# A minibinder against a CBS domain, one step at a time

The starting design was an 80-residue helical minibinder, set against a CBS domain-containing protein from Methanococcaceae.

Target sequence: MENLENALGKYHNIKLKHVIPPVDMMPVVCYNDPIIKVMELLRSRHHVWVINCKEEGSLLGVIKYLSVIDFLLPPDKHNLYIGSTRSALKSVIGGAKTAKEVMEKNALTINHNSTVIDALLKMKRYNVQILAVLNDEERLIGEISLKILIDKFLSLCLAQE

Starting binder sequence: SDFAASLASYRLRNSASGITLEDLEAYFKDFMHADPTEEEIDEYHEAVRAVAASGDPKAVRKLLRLARKYKERYRRRLRR

Predicted starting complex, target first:
């Protein structure tokens, strides 16, 4: 039957800008936001995008849920005494550390004019379930997840009925 | 321009609108299953932006109307 093959061809060629959620639903912080704001978002999300708020949302990095472990650990195991550890925790709680100080700079990205197949191939190659979506000016405008791609595929299956 | 005003995911959590991110995720799922047009996609994104920016009751009512529209369209497709 040609209809399923046509539906898959249409699915794979959908541009990402047409399937991403509104940008307002994304977990983002400015690079100079205190890490406590990042931690609040990570209570319910597995990642937070870090942007340059002065340059219209250029993407600077990402903070993943598991990365939180590194800044909750003592900063220097070779100088382990309680005062030093408590000072580091006070710095996080008091807002001395910022998002840019803990972010991973190599966030995985994709252009908004790229297609569903491009996203799937990149997710498979890098073993990730989510990509930042950028416009042609490298501004963060959304994210694409495997969950969204599955939901879109299922919506097209319903349309075949 | 002032990008701090566009950190709406954080402001929406703290908004007086009563609309949570969980609500927005449920609405988006219904929206995507309703197979929207490009114009409907733009309309939905703008409606979410309007609520996130202010929580204005008029913006909230529009978003809820759109969410109901797409939920009903999705339900009709399931019955076919």
């Amino acid at each position: 039957m040609e209809n399923l093959e046509n539906a898959l061809g249409k699915y794979h060629n959908i541009k990402l800008k047409h399937v991403i959620p509104p940008v307002d639903m994304m977990p983002v912080v400015c690079y100079n936001d205190p890490i406590i704001k990042v931690m609040e978002l990570l209570r319910s999300r597995h990642h937070v995008w870090v942007i340059n708020c002065k340059e219209e949302g250029s993407l600077l990095g990402v903070i993943k849920y598991l990365s939180v472990i590194d800044f909750l650990l003592p900063p220097d195991k070779h100088n382990l005494y309680i005062g030093s550890t408590r000072s580091a925790l006070k710095s996080v709680i008091g807002g001395a550390k910022t998002a840019k100080e803990v972010m991973e700079k190599n966030a995985l990205t994709i252009n908004h004019n790229s297609t569903v197949i491009d996203a799937l191939l990149k997710m498979k190659r890098y073993n990730v379930q989510i990509l930042a979506v950028l416009n042609d000016e490298e501004r963060l405008i959304g994210e694409i997840s495997l969950k969204i791609l599955i939901d879109k595929f299922l919506s097209l299956c319903l349309a075949q009925e | 321009s002032d990008f701090a005003a566009s950190l709406a995911s954080y402001r929406l959590r703290n908004s007086a609108s009563g609309i949570t991110l969980e609500d927005l995720e449920a609405y988006f799922k219904d929206f995507m299953h309703a197979d929207p047009t490009e114009e409907e996609i733009d309309e939905y994104h703008e409606a979410v932006r309007a609520v996130a920016a202010s929580g204005d009751p008029k913006a909230v009512r529009k978003l809820l109307r759109l969410a109901r529209k797409y939920k009903e369209r999705y339900r009709r497709r399931l019955r076919r």

Every structure and binding outcome here came from computation, and none from measurement.

The binder's helices 3 and 4 lay along a target loop running from His18 to Pro22, and reached Asp24 and Met25 in the short helix after it. Binder Phe28, Tyr44, His45 and Val48 gathered around target Pro22, and His45 also hydrogen-bonded to the backbone of target Ile20. Nearby, binder Leu24 and Glu25 met target Met25, while binder Glu38 and Ile41 met target His18.

A second patch lay on the target's C-terminal helix. There binder Asp35 formed a salt bridge with Lys152, His33 touched Ser155, and helix 5 rested against Leu158 and Ala159. Off to one side, Phe3 of helix 1 contacted target Ile51 and Gly57.

Each step mutated the best design so far, called the parent, and was judged against it. All mutations were in the binder.

## The proline loop and the target's C-terminal helix

Step 1. After F28W, the predicted affinity for the target was higher. Phe28, in helix 3, had lain against target Ile20, Pro21 and Pro22. Tryptophan kept those neighbours and also reached Met25, so its broader ring probably covered this nonpolar surface more fully. The binder repositioned, gaining a salt bridge from Glu25 to target Arg45 while losing Glu38's hydrogen bond to target His18 and Leu78's contact with target Leu158. Trp28 was carried forward.

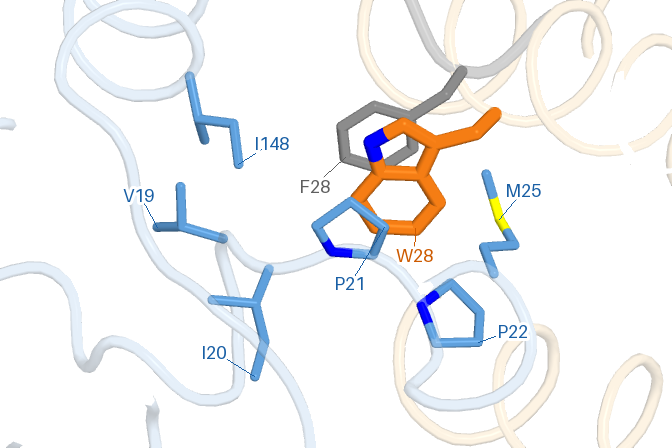
F28W beside target Ile20, Pro21, Pro22 and Met25, with the old side chain in gray, the new one in orange and target residues in blue. In every panel, a dashed line is a polar contact in that particular model; a bond that most other predictions lack is treated as absent in the text.

Step 2. H45A — predicted call: worse. His45, in helix 4, had both hydrogen-bonded to the backbone of target Ile20 and rested against Ile20 and Pro22. With alanine, the binder could not be placed reliably. A methyl group offers neither a polar partner for exposed backbone nor a ring to lay against proline, which may explain the decline. His45 stayed.

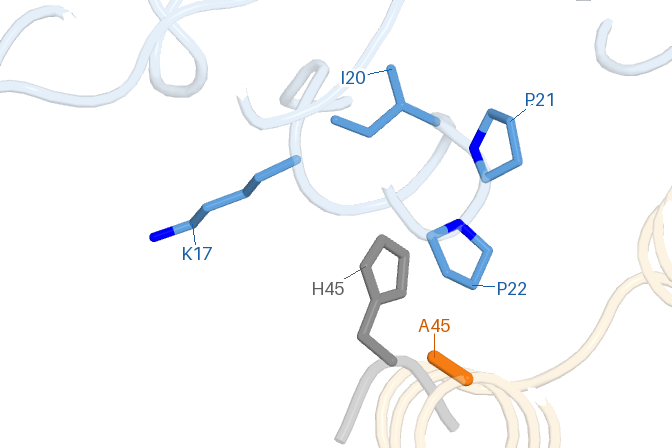
H45A with target Lys17, Ile20, Pro21 and Pro22.

Step 3. In this model, H33F appeared to leave the binder better at binding the target. His33, in helix 3, had only grazed target Ser155, whereas phenylalanine settled against Asp151, Leu154 and Ser155. A nonpolar ring plausibly suited the leucine and the carbon atoms of its neighbours. As the binder adjusted, Met32 gained a backbone hydrogen bond with target Ser155, and Tyr74 made contact with target Leu158. Phe33 joined the parent.

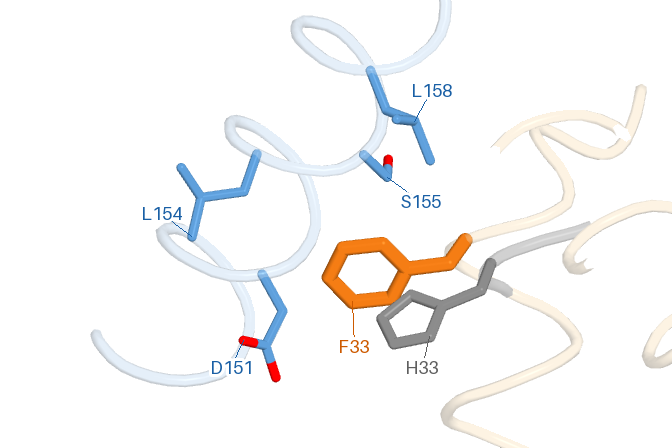
H33F with target Asp151, Leu154, Ser155 and Leu158.

## The binder's N-terminus

Step 4. After D2P, the computed affinity was about the same. Neither aspartate nor proline held a lasting contact with the target, and proline is usually tolerated at the start of a helix. Elsewhere, Trp28 lost touch with target Met25 and Met32 lost its backbone hydrogen bond, at no evident cost. The parent was retained.

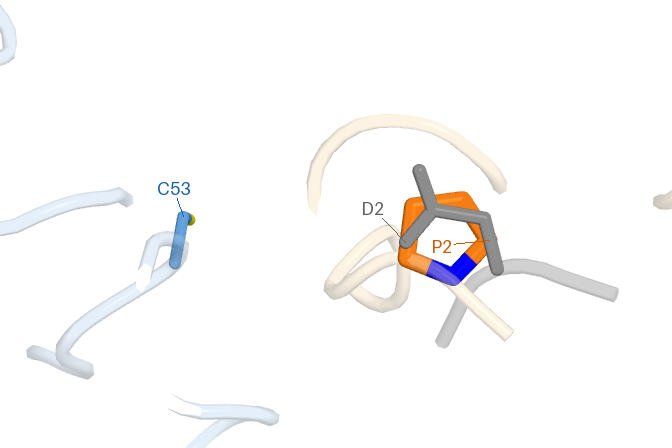
D2P near target Cys53.

Step 5. A4I — modelled call: worse. Ala4, in helix 1, had sat against target Cys53, while isoleucine only brushed target Ile51. A new contact between binder Ala8 and target Asp24 did not compensate. The branched side chain may have fitted poorly where the methyl group had been in this parent. The mutation was dropped.

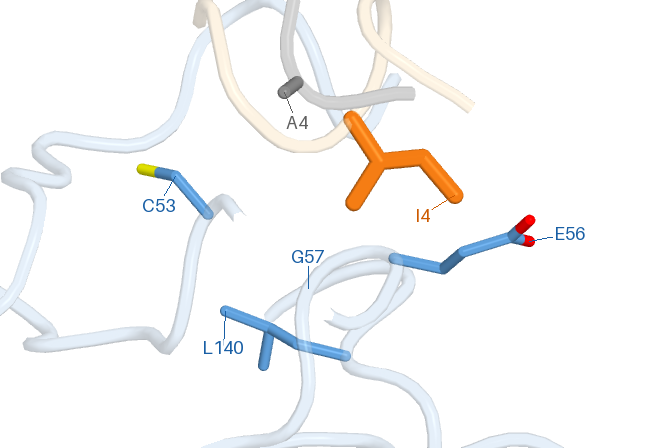
A4I with target Cys53, Glu56, Gly57 and Leu140.

## Helix 4 and the flanking contacts

Step 6. In this model, E38M appeared to leave the binder worse at binding. Glutamate and methionine both lay against target His18 from helix 4, although the binder's placement changed. The contacts did not explain the result. One possibility was that a polar carboxylate suited the neighbouring histidine better than a greasy chain. Glu38 was kept.

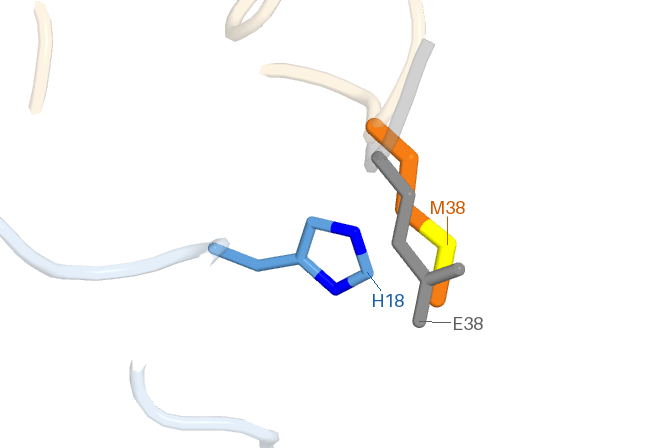
E38M beside target His18.

Step 7. After R11V and Y74D together, the predicted affinity was far lower, and no dependable arrangement of the complex emerged. Arg11, in helix 2, had formed a salt bridge with target Asp33, though it also sat near the like charge of Lys37. Tyr74, in helix 5, had covered target Leu158. Valine could not pair with an acid, and aspartate was a poor chemical match for leucine. Either or both could have been responsible, and neither was kept.

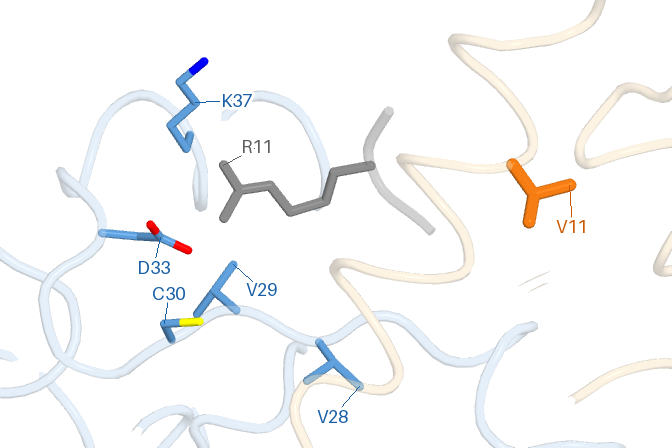
R11V near target Val28, Asp33 and Lys37, with the variant superimposed on the parent's pose.

Step 8. H45Y — predicted call: far worse. As with alanine, the binder had no trustworthy placement. Tyrosine is aromatic and can hydrogen-bond, but its hydroxyl lies much farther out than histidine's ring nitrogens. With both a smaller and a larger residue faring worse, the fit against target Ile20 and Pro22 seemed to depend on histidine's particular size and geometry. The parent stood.

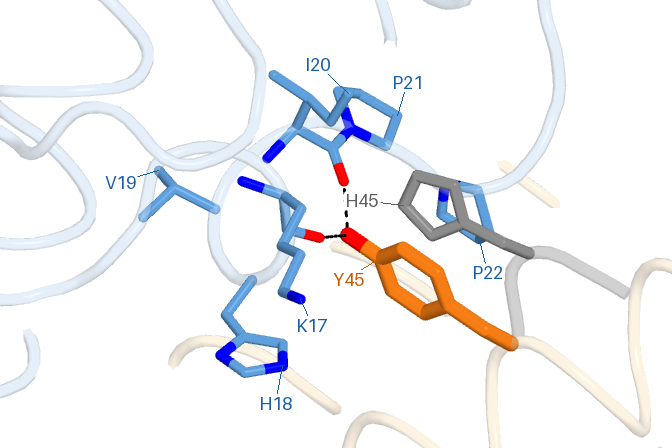
H45Y against the target loop from Lys17 to Pro22.

Step 9. In this model, D42Q appeared to weaken binding. Asp42, in helix 4, had lightly touched target His18, and glutamine made no consistent contact. The binder moved, restoring Glu38's hydrogen bond to His18 but losing the backbone bond between Met32 and target Ser155. Together with step 6, this hinted that acids suited the surroundings of His18, though the evidence was indirect. Asp42 remained.

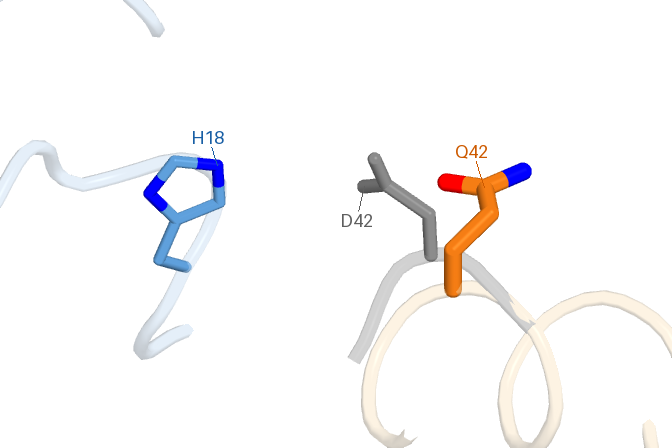
D42Q near target His18.

## Helix 1

Step 10. After F3S and L7V together, the expected affinity was essentially unchanged. Phe3 had contacted target Val23 and Gly57, and Leu7 had contacted Val23 and Val28. Neither smaller replacement stayed on the target, and the binder settled differently. These hydrophobic contacts therefore seemed dispensable, or else the new placement made up for them. The pair was not adopted.

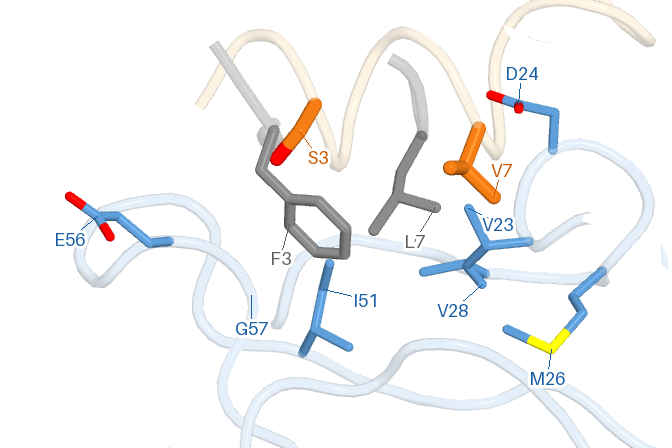
F3S and L7V with target Val23, Val28, Ile51 and Gly57.

Step 11. S6M — computed call: worse. Ser6 had hydrogen-bonded to target Asp24, whereas methionine found no stable partner. A hydroxyl can donate a hydrogen bond to a carboxylate and methionine's side chain cannot, so losing that bond was a plausible cause. Ser6 stayed.

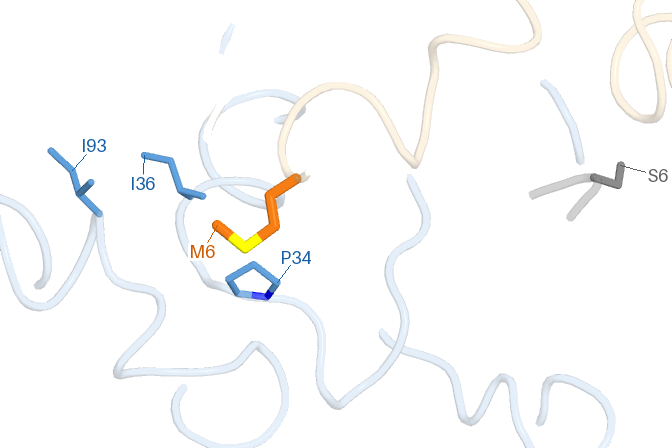
S6M with target Pro34, Ile36 and Ile93, the parent binder superimposed on the variant's pose.

## Around target Pro22 and Asp24, and the periphery

Step 12. In this model, Y44F and R49H together appeared to leave the binder better at binding. Both lay in helix 4. Phe44 rested on target Pro22 just as tyrosine had, so that contact did not need the hydroxyl. Arg49 had scarcely reached target Asp24, but His49 lay against it and formed a hydrogen bond, and the binder's position changed. The new bond was an attractive explanation, yet neither mutation was tested alone. Both were carried forward.

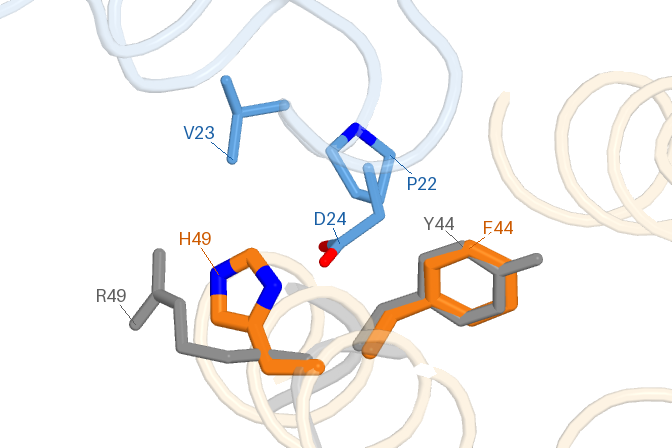
Y44F and R49H with target Pro22, Val23 and Asp24.

Step 13. After A4R, the predicted affinity was about the same. In this parent Ala4 no longer held a contact with the target, and arginine made none either. That may be why a large residue was tolerated here, unlike in step 5, when the position had touched target Cys53. Ala4 was retained.

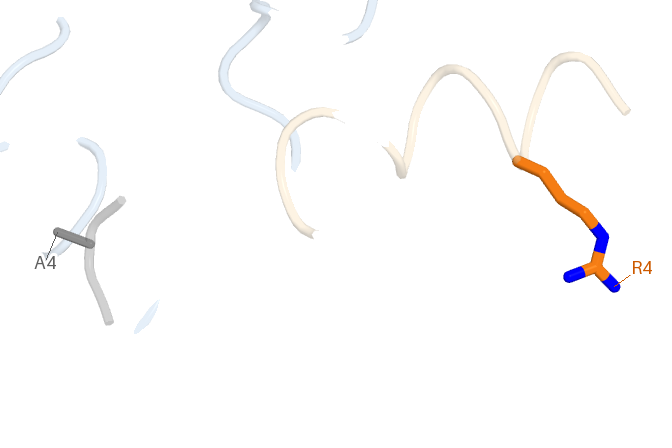
A4R with the parent binder superimposed on the variant's pose and no target residue close enough to draw.

Step 14. F31L — modelled call: better. Neither phenylalanine nor leucine at this helix 3 position kept contact with the target, so the contacts offered no explanation. Leucine favors helices and might have steadied the segment bearing Trp28 and Phe33, but that was conjecture. Leu31 entered the parent.

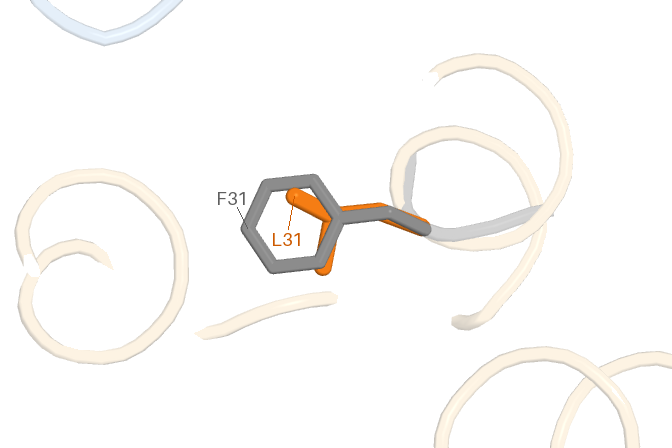
F31L, with no target residue close enough to draw.

Step 15. In this model, Y10N appeared to leave the binder no better or worse at binding. Tyr10, in helix 2, had skimmed target Asp33 and Lys37, and asparagine instead skimmed Met26, Val28 and Leu41. Binder Phe3 gained a contact with target Arg139, while Ala8 met target Val29 and formed a backbone hydrogen bond with Lys37. Extra contacts at this edge brought no apparent benefit, and the parent was unchanged.

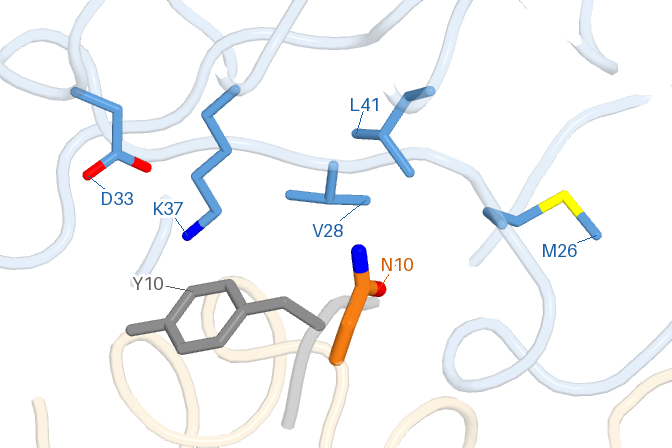
Y10N with target Met26, Val28, Asp33, Lys37 and Leu41.

Step 16. After L24N and H45N together, the predicted affinity was far lower. Asn24, in helix 3, still touched target Met25, though with a more polar side chain than leucine. Asn45 kept the contact with target Pro22 but lost both the contact and the backbone hydrogen bond with Ile20. The binder slid, and Phe44 and His49 ceased to rest against target Pro22 and Asp24, respectively. The result agreed with the earlier replacements of His45, although L24N may have contributed. Both mutations were discarded.

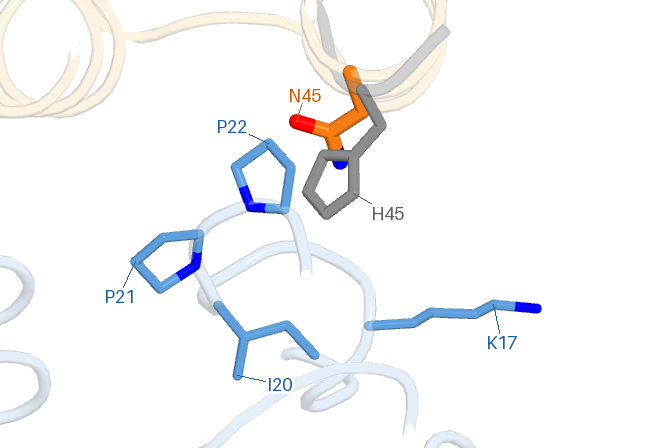
H45N with target Lys17, Ile20, Pro21 and Pro22.

## The whole interface

The best design overall came from step 14 and carried F28W, F31L, H33F, Y44F and R49H. It was predicted to bind far better than the start, and its interface was modelled with confidence.

Final binder sequence: SDFAASLASYRLRNSASGITLEDLEAYWKDLMFADPTEEEIDEFHEAVHAVAASGDPKAVRKLLRLARKYKERYRRRLRR

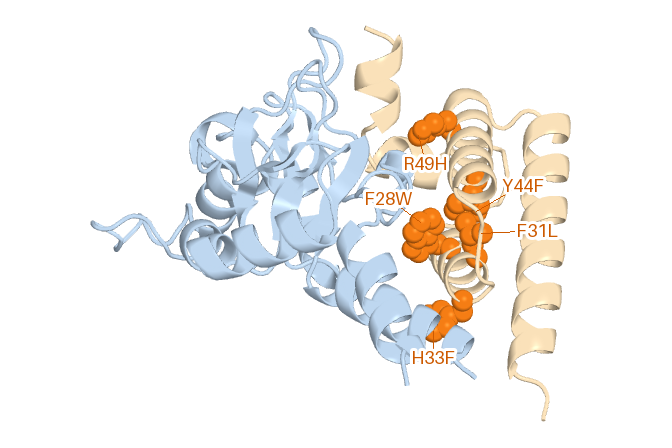
The final complex, with the target in pale blue, the binder in pale orange and the side chains that differ from the start as orange spheres.

The predictions favored a binder built around the target's loop from His18 to Pro22. They favored histidine at binder position 45, bonded to the Ile20 backbone, and a broad tryptophan ring at 28, spread over Val19 to Pro22. Phe44 and Val48 added nonpolar cover for Pro22. On either side, binder Glu38 and Asp42 met target His18, with Asp42 now hydrogen-bonded to it, and binder Leu21, Leu24 and Glu25 met target Met25. Target Asp24 appeared to suit hydrogen-bonding partners such as His49, which was tested only alongside Phe44.

On the target's C-terminal helix, the predictions favored phenylalanine at binder position 33, against Leu154 and Ser155, while Tyr74, Arg77 and Leu78 covered Leu158. Away from the target, they preferred leucine to phenylalanine at 31, for reasons that remained unclear.

They argued against replacing His45, against swapping the acids near target His18 for methionine or glutamine, and against combining R11V with Y74D. The binder's N-terminal helices tolerated several changes, though not A4I or S6M, and no mutation there improved predicted binding.